Our target is a DUF7659 family protein from Staphylococcus epidermidis, or possibly one domain of it: MEKTIAEMKERHREEINNLPMAFAFNNKQLQEGLEKLSASKDEVVGIGAGGFMKKEDVHLLNDTLLRHEKELKLLKNN

Our starting binder is a nanobody of 121 residues: QVQLVESGGGLVQAGGSLRLSCAASGFTYSDYVMWWYRQAPGKEREWVAAIEQGRGDTWYADSVKGRFTISRDNAKNTVYLQMNSLKPEDTAVYYCNVLINDRGGIFRLYWGQGTQVTVSA

Co-folded model of the target and the binder:
Amino acid sequence: MEKTIAEMKERHREEINNLPMAFAFNNKQLQEGLEKLSASKDEVVGIGAGGFMKKEDVHLLNDTLLRHEKELKLLKNN
Amino acid sequence: QVQLVESGGGLVQAGGSLRLSCAASGFTYSDYVMWWYRQAPGKEREWVAAIEQGRGDTWYADSVKGRFTISRDNAKNTVYLQMNSLKPEDTAVYYCNVLINDRGGIFRLYWGQGTQVTVSA
């Protein structure tokens, strides 16, 4: 576990950035994102602000955010 | 501000049914996912069911498929979890949550207080 909040937030950011998601604000970006995810449009759902993920993967984002919340609490209580 | 309030938990015999409700307020985004999670004693919180706001697509954890149904009533801004054929293993505190991304890359989870479901043999 990191010694500082700043170090922990850097790891948290990297973990979010490595999740299987894509962002699109036009049809070209949508097609590029679907290729990145190896998915059809019917297999993905929106996760806000132009982001999308495969339905089967969205729990990875939620579970990661929940873990990040717990880790920050533990560090702050130290 | 985002608020989620669960209700409908209680004590039920195995094989019985309960319907949970999650009243939601304080957000206006059209692209979000609402979830039911549960946490059994001594275990980590785990997802159970999800519904996305756009098309209303639903999906479920394997342990509850065929027994649980997530649904929504947009007029009441409420999400439901119908739980049928309940088993003692379903005993847990049930939480609803919403995932919001309001600034392109800043994700936030909001949770309700939880409602206890106890399934007796």
């Amino acid at each position: 576990m990191e010694k500082t909040i700043a170090e922990m937030k850097e790891r948290h950011r990297e973990e979010i950035n490595n999740l299987p998601m894509a962002f699109a604000f036009n049809n070209k970006q949508l097609q590029e994102g679907l290729e990145k995810l190896s998915a059809s449009k019917d297999e993905v759902v929106g996760i806000g602000a132009g982001g999308f993920m495969k339905k089967e993967d969205v729990h990875l984002l939620n579970d990661t955010l929940l873990r990040h919340e717990k880790e920050l609490k533990l560090l702050k209580n130290n | 501000q985002v608020q989620l309030v669960e209700s409908g938990g209680g004590l039920v015999q195995a094989g019985g049914s309960l319907r949970l409700s999650c009243a939601a307020s304080g957000f206006t985004y059209s692209d979000y996912v609402m979830w039911w999670y549960r946490q059994a004693p001594g275990k980590e919180r785990e997802w159970v069911a999800a519904i996305e706001q756009g098309r209303g697509d639903t999906w479920y954890a394997d342990s509850v498929k065929g027994r649980f149904t997530i649904s929504r009533d947009n007029a009441k801004n409420t999400v439901y979890l119908q739980m049928n054929s309940l088993k003692p293993e379903d005993t847990a505190v049930y939480y609803c949550n919403v995932l919001i991304n309001d600034r392109g890359g800043i994700f936030r989870l909001y949770w309700g207080q939880g409602t206890q479901v106890t399934v007796s043999a």

The site combines strand and helix. On the target, Val44 to Gly48 lie in a strand, while Lys55, Val58, His59, Leu61, Asn62, Leu65 and Leu66 are helical, with Ile16 and Met21 joining from earlier in the chain. The nanobody meets this surface with its binding loops and part of its framework. We number each chain sequentially, without an antibody numbering scheme.

Nothing here has been made or tested: all structures and binding effects are predictions. Each candidate is built on the baseline, the best design so far, and compared with it.

## Candidate 1: position 107

Introducing Phe107→Leu is predicted to lower binding sharply. In the baseline, this CDR3 phenylalanine rests against the target's Ile16, Met21, Ile47, Leu61 and Leu65, a hydrophobic patch where strand and helices meet. With leucine, no reliable pose emerges. Leucine is hydrophobic too, so the patch probably needs the reach and broad face of the ring. We keep phenylalanine.

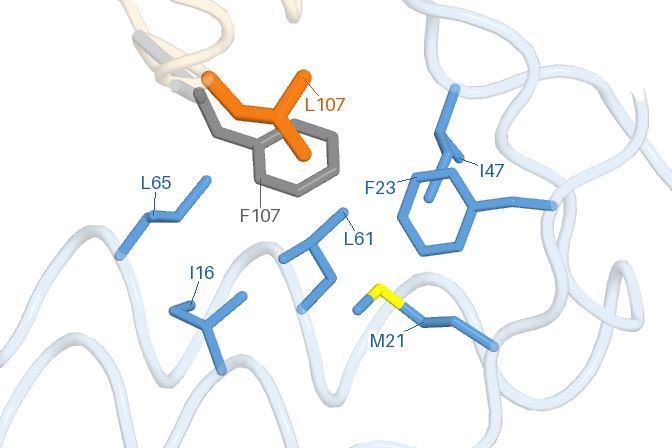
Phe107→Leu beside target Ile16, Met21, Phe23, Ile47, Leu61 and Leu65, with the old side chain gray, the new one orange and the target's residues blue. Each close-up shows one of several predicted models, with close polar atoms joined by dashes; the description keeps to bonds found in a majority of the models.

## Candidate 2: position 55

Introducing Arg55→Gly into the binder decreases its predicted affinity. This CDR2 arginine hydrogen-bonds to the backbone of target Val44, although it sits near the like charge of target Lys55. Glycine makes no lasting contact. The binder's Gln53 gains a hydrogen bond to the backbone of target Gly46, but its Glu52 comes away from target Val45. Relieving the charge repulsion apparently does not repay these losses, and arginine stays.

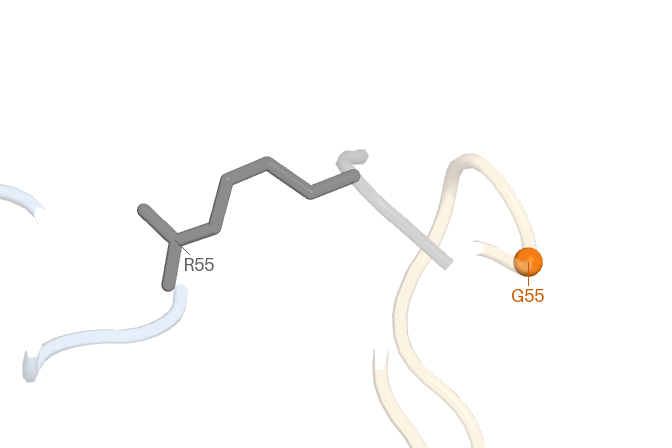
Arg55→Gly, with the old binder laid onto the new pose and no target residue near enough to draw.

## Candidate 3: positions 57, 97, 101 and 107

If the binder undergoes Asp57→Leu, Asn97→Pro, Asn101→Asp and Phe107→Ser, its complex is expected to form far less readily. In the baseline, Asp57 in CDR2 makes a salt bridge with target Lys55. In CDR3, Asn97 grazes target Asn62, and Asn101 hydrogen-bonds to the backbone of target Gly48. The candidate gives up both the acid at 57 and the ring at 107, and cannot be placed with confidence. We cannot divide the blame, and we keep none of it.

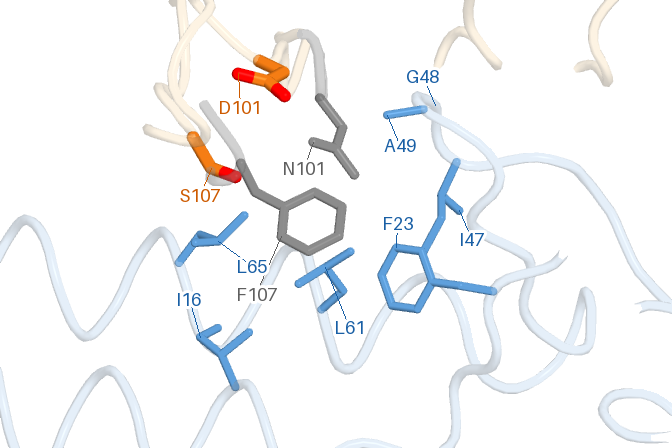
Phe107→Ser and Asn101→Asp, laid onto the earlier pose, near target Ile16, Phe23, Ile47, Gly48, Ala49, Leu61 and Leu65.

## Candidate 4: position 55

In comparison to the baseline, the binder carrying Arg55→Ala shows a loss of predicted affinity. The hydrogen bond to target Val44 disappears, and alanine holds on to nothing in its place. Binder Gln53 again finds the backbone of target Gly46, and binder Leu99 reaches target Leu65, but that is not enough. Since alanine and glycine both fall short, the likely cause is the missing arginine side chain, more than glycine's flexibility. The baseline stands.

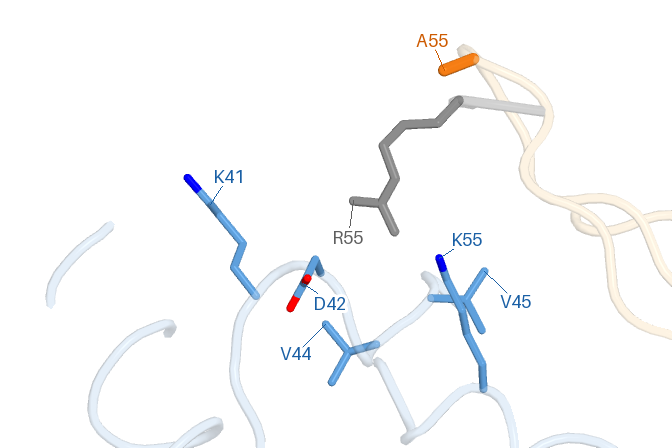
Arg55→Ala with target Lys41, Asp42, Val44, Val45 and Lys55.

## Candidate 5: positions 55, 101, 107 and 109

As a variant of the baseline, the combination of Arg55→Tyr, Asn101→Leu, Phe107→Leu and Leu109→Ala is predicted to be a much weaker binder. It has no dependable pose. Leucine at 101 lacks asparagine's hydrogen-bonding amide, and alanine shortens a CDR3 side chain that lay against target Asn62 and Leu65. But Phe107→Leu was very costly alone, so we learn little about its companions. We discard the set.

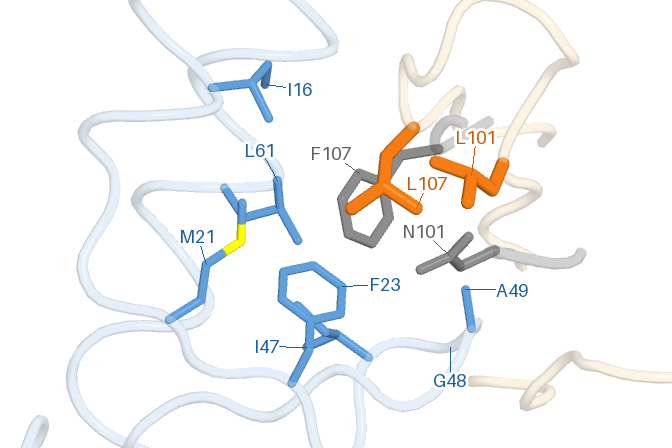
Phe107→Leu and Asn101→Leu among target Ile16, Met21, Phe23, Ile47, Gly48, Ala49 and Leu61.

## Candidate 6: positions 35, 55, 57 and 104

Introducing Trp35→Asn, Arg55→Thr, Asp57→Glu and Gly104→Asp is expected to lower binding. Trp35, in CDR1, covers Val58, His59 and Asn62 on the target helix, a span that asparagine could hardly match. The candidate also alters both charged CDR2 residues near target Lys55, while Gly104 had no stable contact to lose. The resulting pose is uncertain, so we cannot single out a cause. The baseline is unchanged.

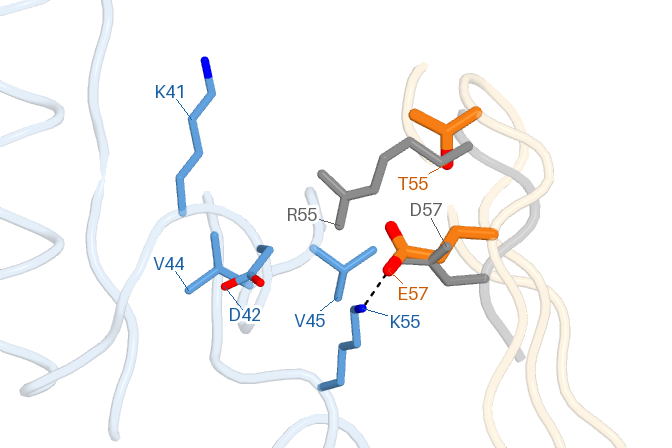
Asp57→Glu and Arg55→Thr near target Lys41, Asp42, Val44, Val45 and Lys55.

## Candidate 7: position 52

Introducing Glu52→Ile into the binder greatly decreases its predicted affinity. This CDR2 glutamate lies against target Val45, so a hydrophobic replacement might seem a natural match. Yet isoleucine yields no convincing pose. Perhaps its branch close to the backbone fits poorly, or the target strand favors a partner with a polar tip. Glutamate remains.

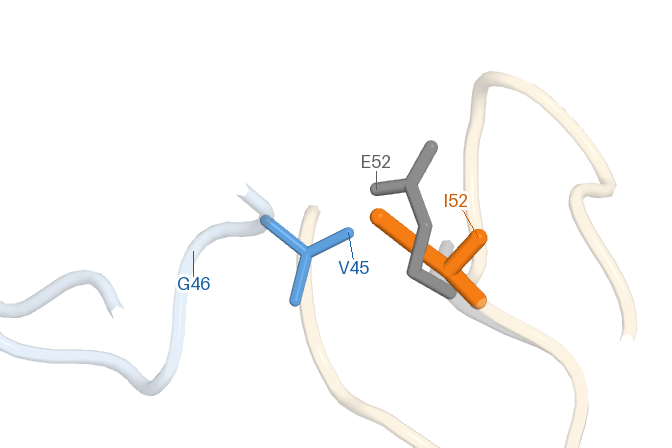
Glu52→Ile next to target Val45 and Gly46.

## Candidate 8: position 107

If the binder undergoes Phe107→Glu, its complex is predicted to form much less readily. The ring that lay against target Ile47, Leu61 and their neighbors gives way to a carboxylate, and no trustworthy pose remains. Burying a charge among hydrocarbon side chains means stripping away its water with no partner to compensate, which probably adds to the cost of losing the ring. We retain phenylalanine.

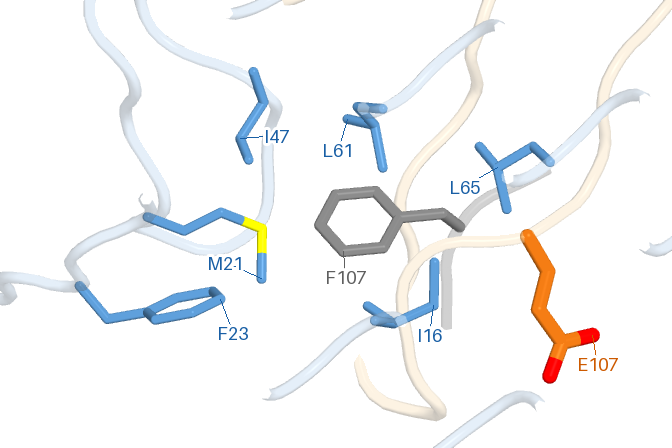
Phe107→Glu facing target Ile16, Met21, Phe23, Ile47, Leu61 and Leu65.

## Candidate 9: positions 55, 97, 104 and 107

Compared with the baseline, the binder carrying Arg55→Glu, Asn97→Ile, Gly104→Ser and Phe107→Tyr shows a loss of computed affinity. The first three new residues make no persistent contact. Tyrosine keeps target Ile47 and hydrogen-bonds to the backbone of Gly48, but leaves Ile16, Met21, Leu61 and Leu65. Binder Asn101 loses its own bond to Gly48, and binder Asp57 and Trp59 lose some packing on the helix. The hydroxyl may draw the ring out of the hydrophobic patch, though losing Arg55 could also explain the result. Nothing carries forward.

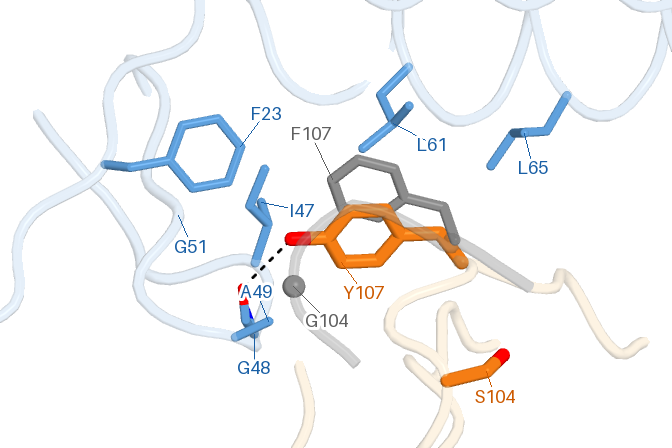
Phe107→Tyr and Gly104→Ser with target Phe23, Ile47, Gly48, Ala49, Gly51, Leu61 and Leu65.

## Candidate 10: position 52

As a variant of the baseline, Glu52→Tyr is predicted to be a stronger binder. Where glutamate touched only target Val45, tyrosine lies across Val45 and Gly46 and hydrogen-bonds to the Gly46 backbone. Binder Arg55 also gains a bond to the backbone of target Asp42. Glycine leaves a strand's backbone exposed, which plausibly suits a flat ring with a hydroxyl, features that isoleucine lacks. Tyr52 enters the baseline.

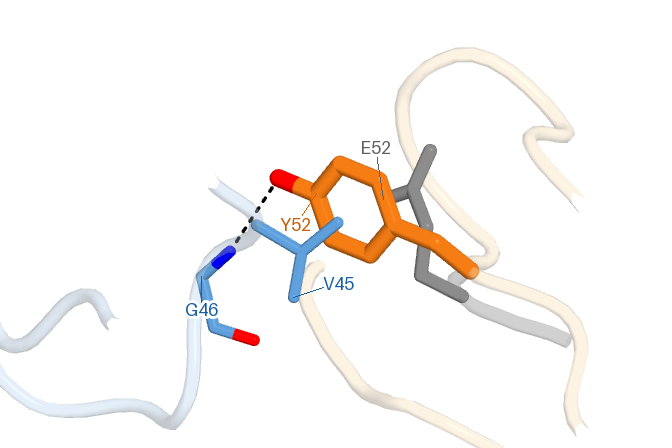
Glu52→Tyr alongside target Val45 and Gly46.

## Candidate 11: position 107

Introducing Phe107→Leu, now with Tyr52 in place, is expected to lower binding steeply. In this baseline, phenylalanine touches target Ile47, Leu61 and Leu65, whereas leucine reaches only Leu61. This suggests what the ring is doing: it spans the gap between the target's strand and helix, and the smaller side chain cannot. Phenylalanine stays.

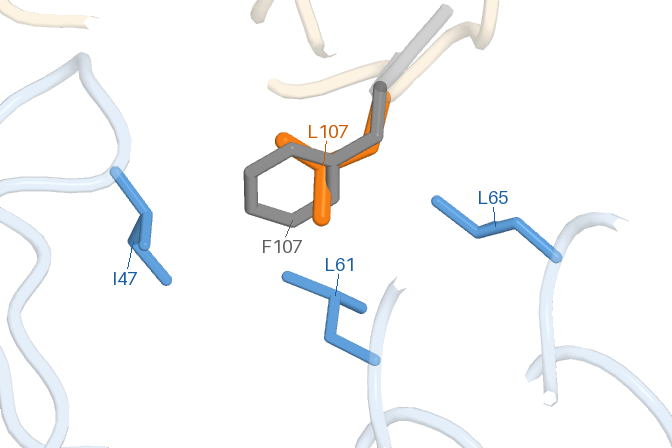
Phe107→Leu with target Ile47, Leu61 and Leu65.

## Candidate 12: position 57

Introducing Asp57→Glu into the binder greatly decreases its predicted affinity. The charge is the same, and the side chain is just one methylene longer. Yet the salt bridge with target Lys55 is gone, and glutamate merely brushes target Val44 and Val45. Binder Arg55 loses its bond to target Asp42, while the framework's Tyr37 gains packing on target Asn62. The acid apparently has to sit at just the right distance, so we keep aspartate.

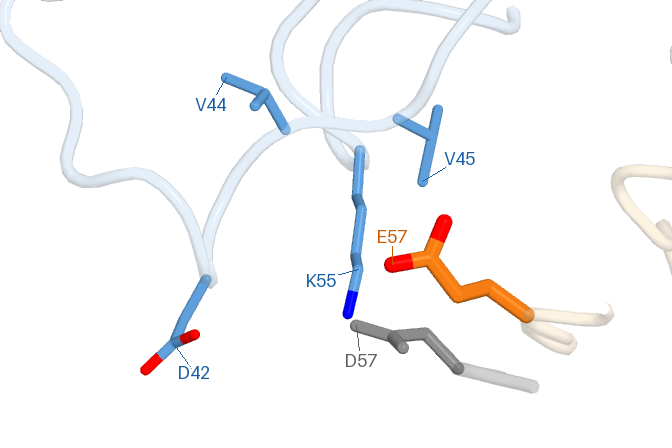
Asp57→Glu near target Asp42, Val44, Val45 and Lys55.

## Candidate 13: positions 29, 55, 97 and 101

If the binder undergoes Tyr29→Ser, Arg55→Glu, Asn97→Tyr and Asn101→Pro, its complex is expected to form far less readily. Tyr29, in CDR1, has no regular contact, but the others do. Arg55 bonds to the backbones of target Asp42 and Val44, Asn97 now bonds to target Asn62, and Asn101 rests on target Gly48 and Ala49. Glutamate cannot donate arginine's hydrogen bonds, and proline may distort CDR3. With no credible pose, these remain possibilities, and the baseline holds.

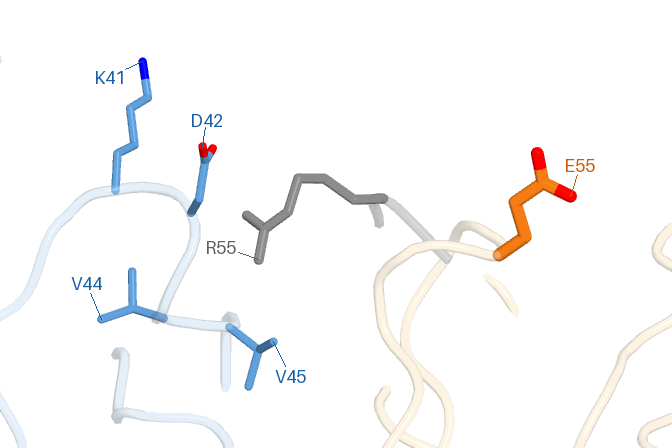
Arg55→Glu, laid onto the earlier pose, beside target Lys41, Asp42, Val44 and Val45.

## Candidate 14: position 52

In comparison to the baseline, the binder carrying Tyr52→Met shows a large loss of predicted affinity. Methionine offers neither the ring that covers target Val45 and Gly46 nor the hydroxyl to bond with the backbone, and its pose is unresolved. It is unbranched, so branching alone seems unlikely to explain the trouble at this position. Both residues with a polar tip, glutamate and tyrosine, fare better than both without one. Tyrosine remains.

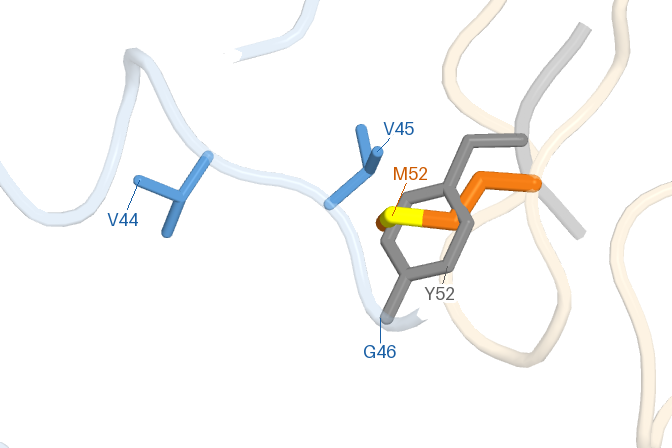
Tyr52→Met by target Val44, Val45 and Gly46.

## Candidate 15: position 99

As a variant of the baseline, Leu99→Val is predicted to bind more strongly. In this baseline the CDR3 leucine touches only target Leu61, while the smaller valine touches Leu61 and Leu65. Binder Tyr32 also settles against target Ile47 and Gly48. There are costs: binder Tyr37 and Trp59 lose hydrogen bonds to target Asp63 and the Lys55 backbone, respectively, and binder Trp47 leaves target His59. A compact side chain may let the loops seat more snugly, though this exchange of contacts does not fully explain the gain. Val99 joins the baseline.

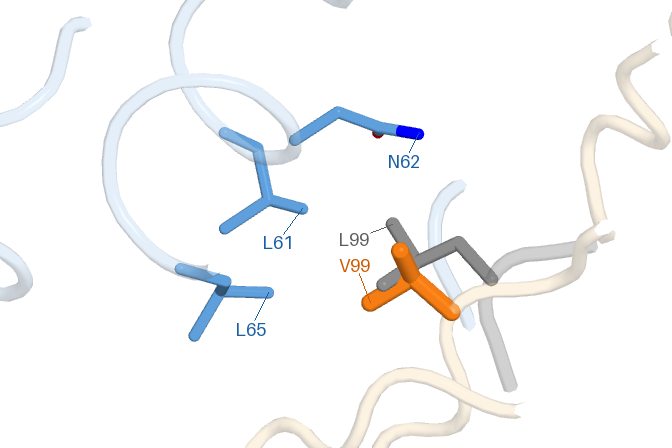
Leu99→Val against target Leu61, Asn62 and Leu65.

## Candidate 16: positions 30, 103, 106 and 109

Introducing Ser30→Thr, Arg103→Asp, Ile106→Gln and Leu109→Ile is predicted to raise binding. Position 30 in CDR1 and positions 103 and 106 in CDR3 have no sustained target contact before or after. At 109, leucine lay on target Leu65 and Leu66, and isoleucine lies along Asn62, Leu65 and Glu69. In the framework, Arg45 packs on target Leu66, and Tyr37 packs on target Asn62 while shifting its hydrogen bond from that residue to Asp63. Binder Tyr32 lets go of the strand. Isoleucine is the only new residue touching the target, but we have not tried it alone, so the credit belongs to the group. All four carry forward.

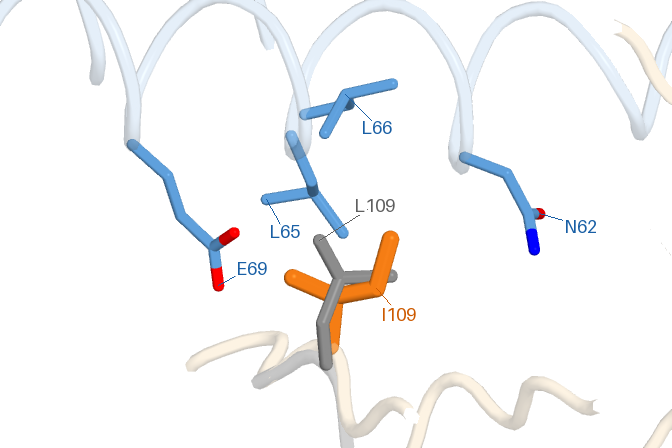
Leu109→Ile along target Asn62, Leu65, Leu66 and Glu69.

## What this target asks of a binder

Candidate 16 gives us the best design overall: QVQLVESGGGLVQAGGSLRLSCAASGFTYTDYVMWWYRQAPGKEREWVAAIYQGRGDTWYADSVKGRFTISRDNAKNTVYLQMNSLKPEDTAVYYCNVVINDDGGQFRIYWGQGTQVTVSA

It differs from the start by Ser30→Thr, Glu52→Tyr, Leu99→Val, Arg103→Asp, Ile106→Gln and Leu109→Ile. Its interface is modelled with confidence, and it is predicted to bind far better than the starting nanobody.

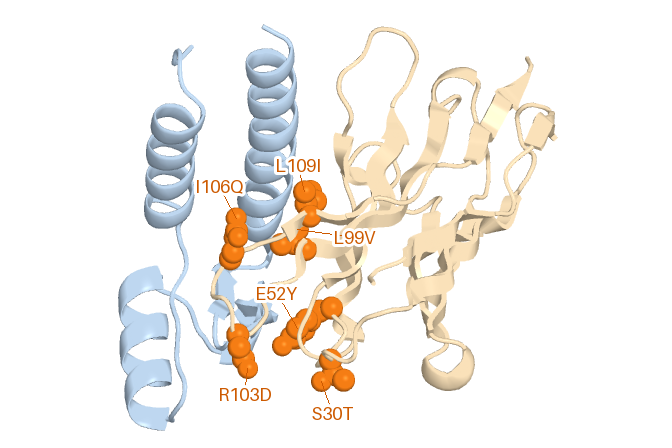
The whole final complex, with the target pale blue, the binder pale orange and the side chains that differ from the start shown as orange spheres.

The predictions favor phenylalanine at binder position 107, where it finally contacts target Ile16, Met21, Phe23, Ile47, Leu61 and Leu65. Beside it, they favor compact, hydrophobic Val99 against the helix. Ile109 fits further along that helix, though its support comes only from a group of replacements.

In CDR2, they favor tyrosine at 52 to cover the target strand and bond to its backbone, arginine at 55 to reach the backbones of target Asp42 and Val44, and the short acid Asp57 to pair with target Lys55. The binder's Trp35, Tyr37, Trp47, Trp59 and Trp111 line the helix, Asn97 bonds to target Asn62, and Asn101 rests on target Gly48 and Ala49. None of that last group was varied alone, so the case for keeping them rests mainly on their modelled contacts.

What the predictions disfavor is a smaller or charged residue at 107, an aliphatic one at 52, a truncated side chain at 55 and a longer acid at 57. On this surface, even a replacement of the same chemical class needs the right length and shape.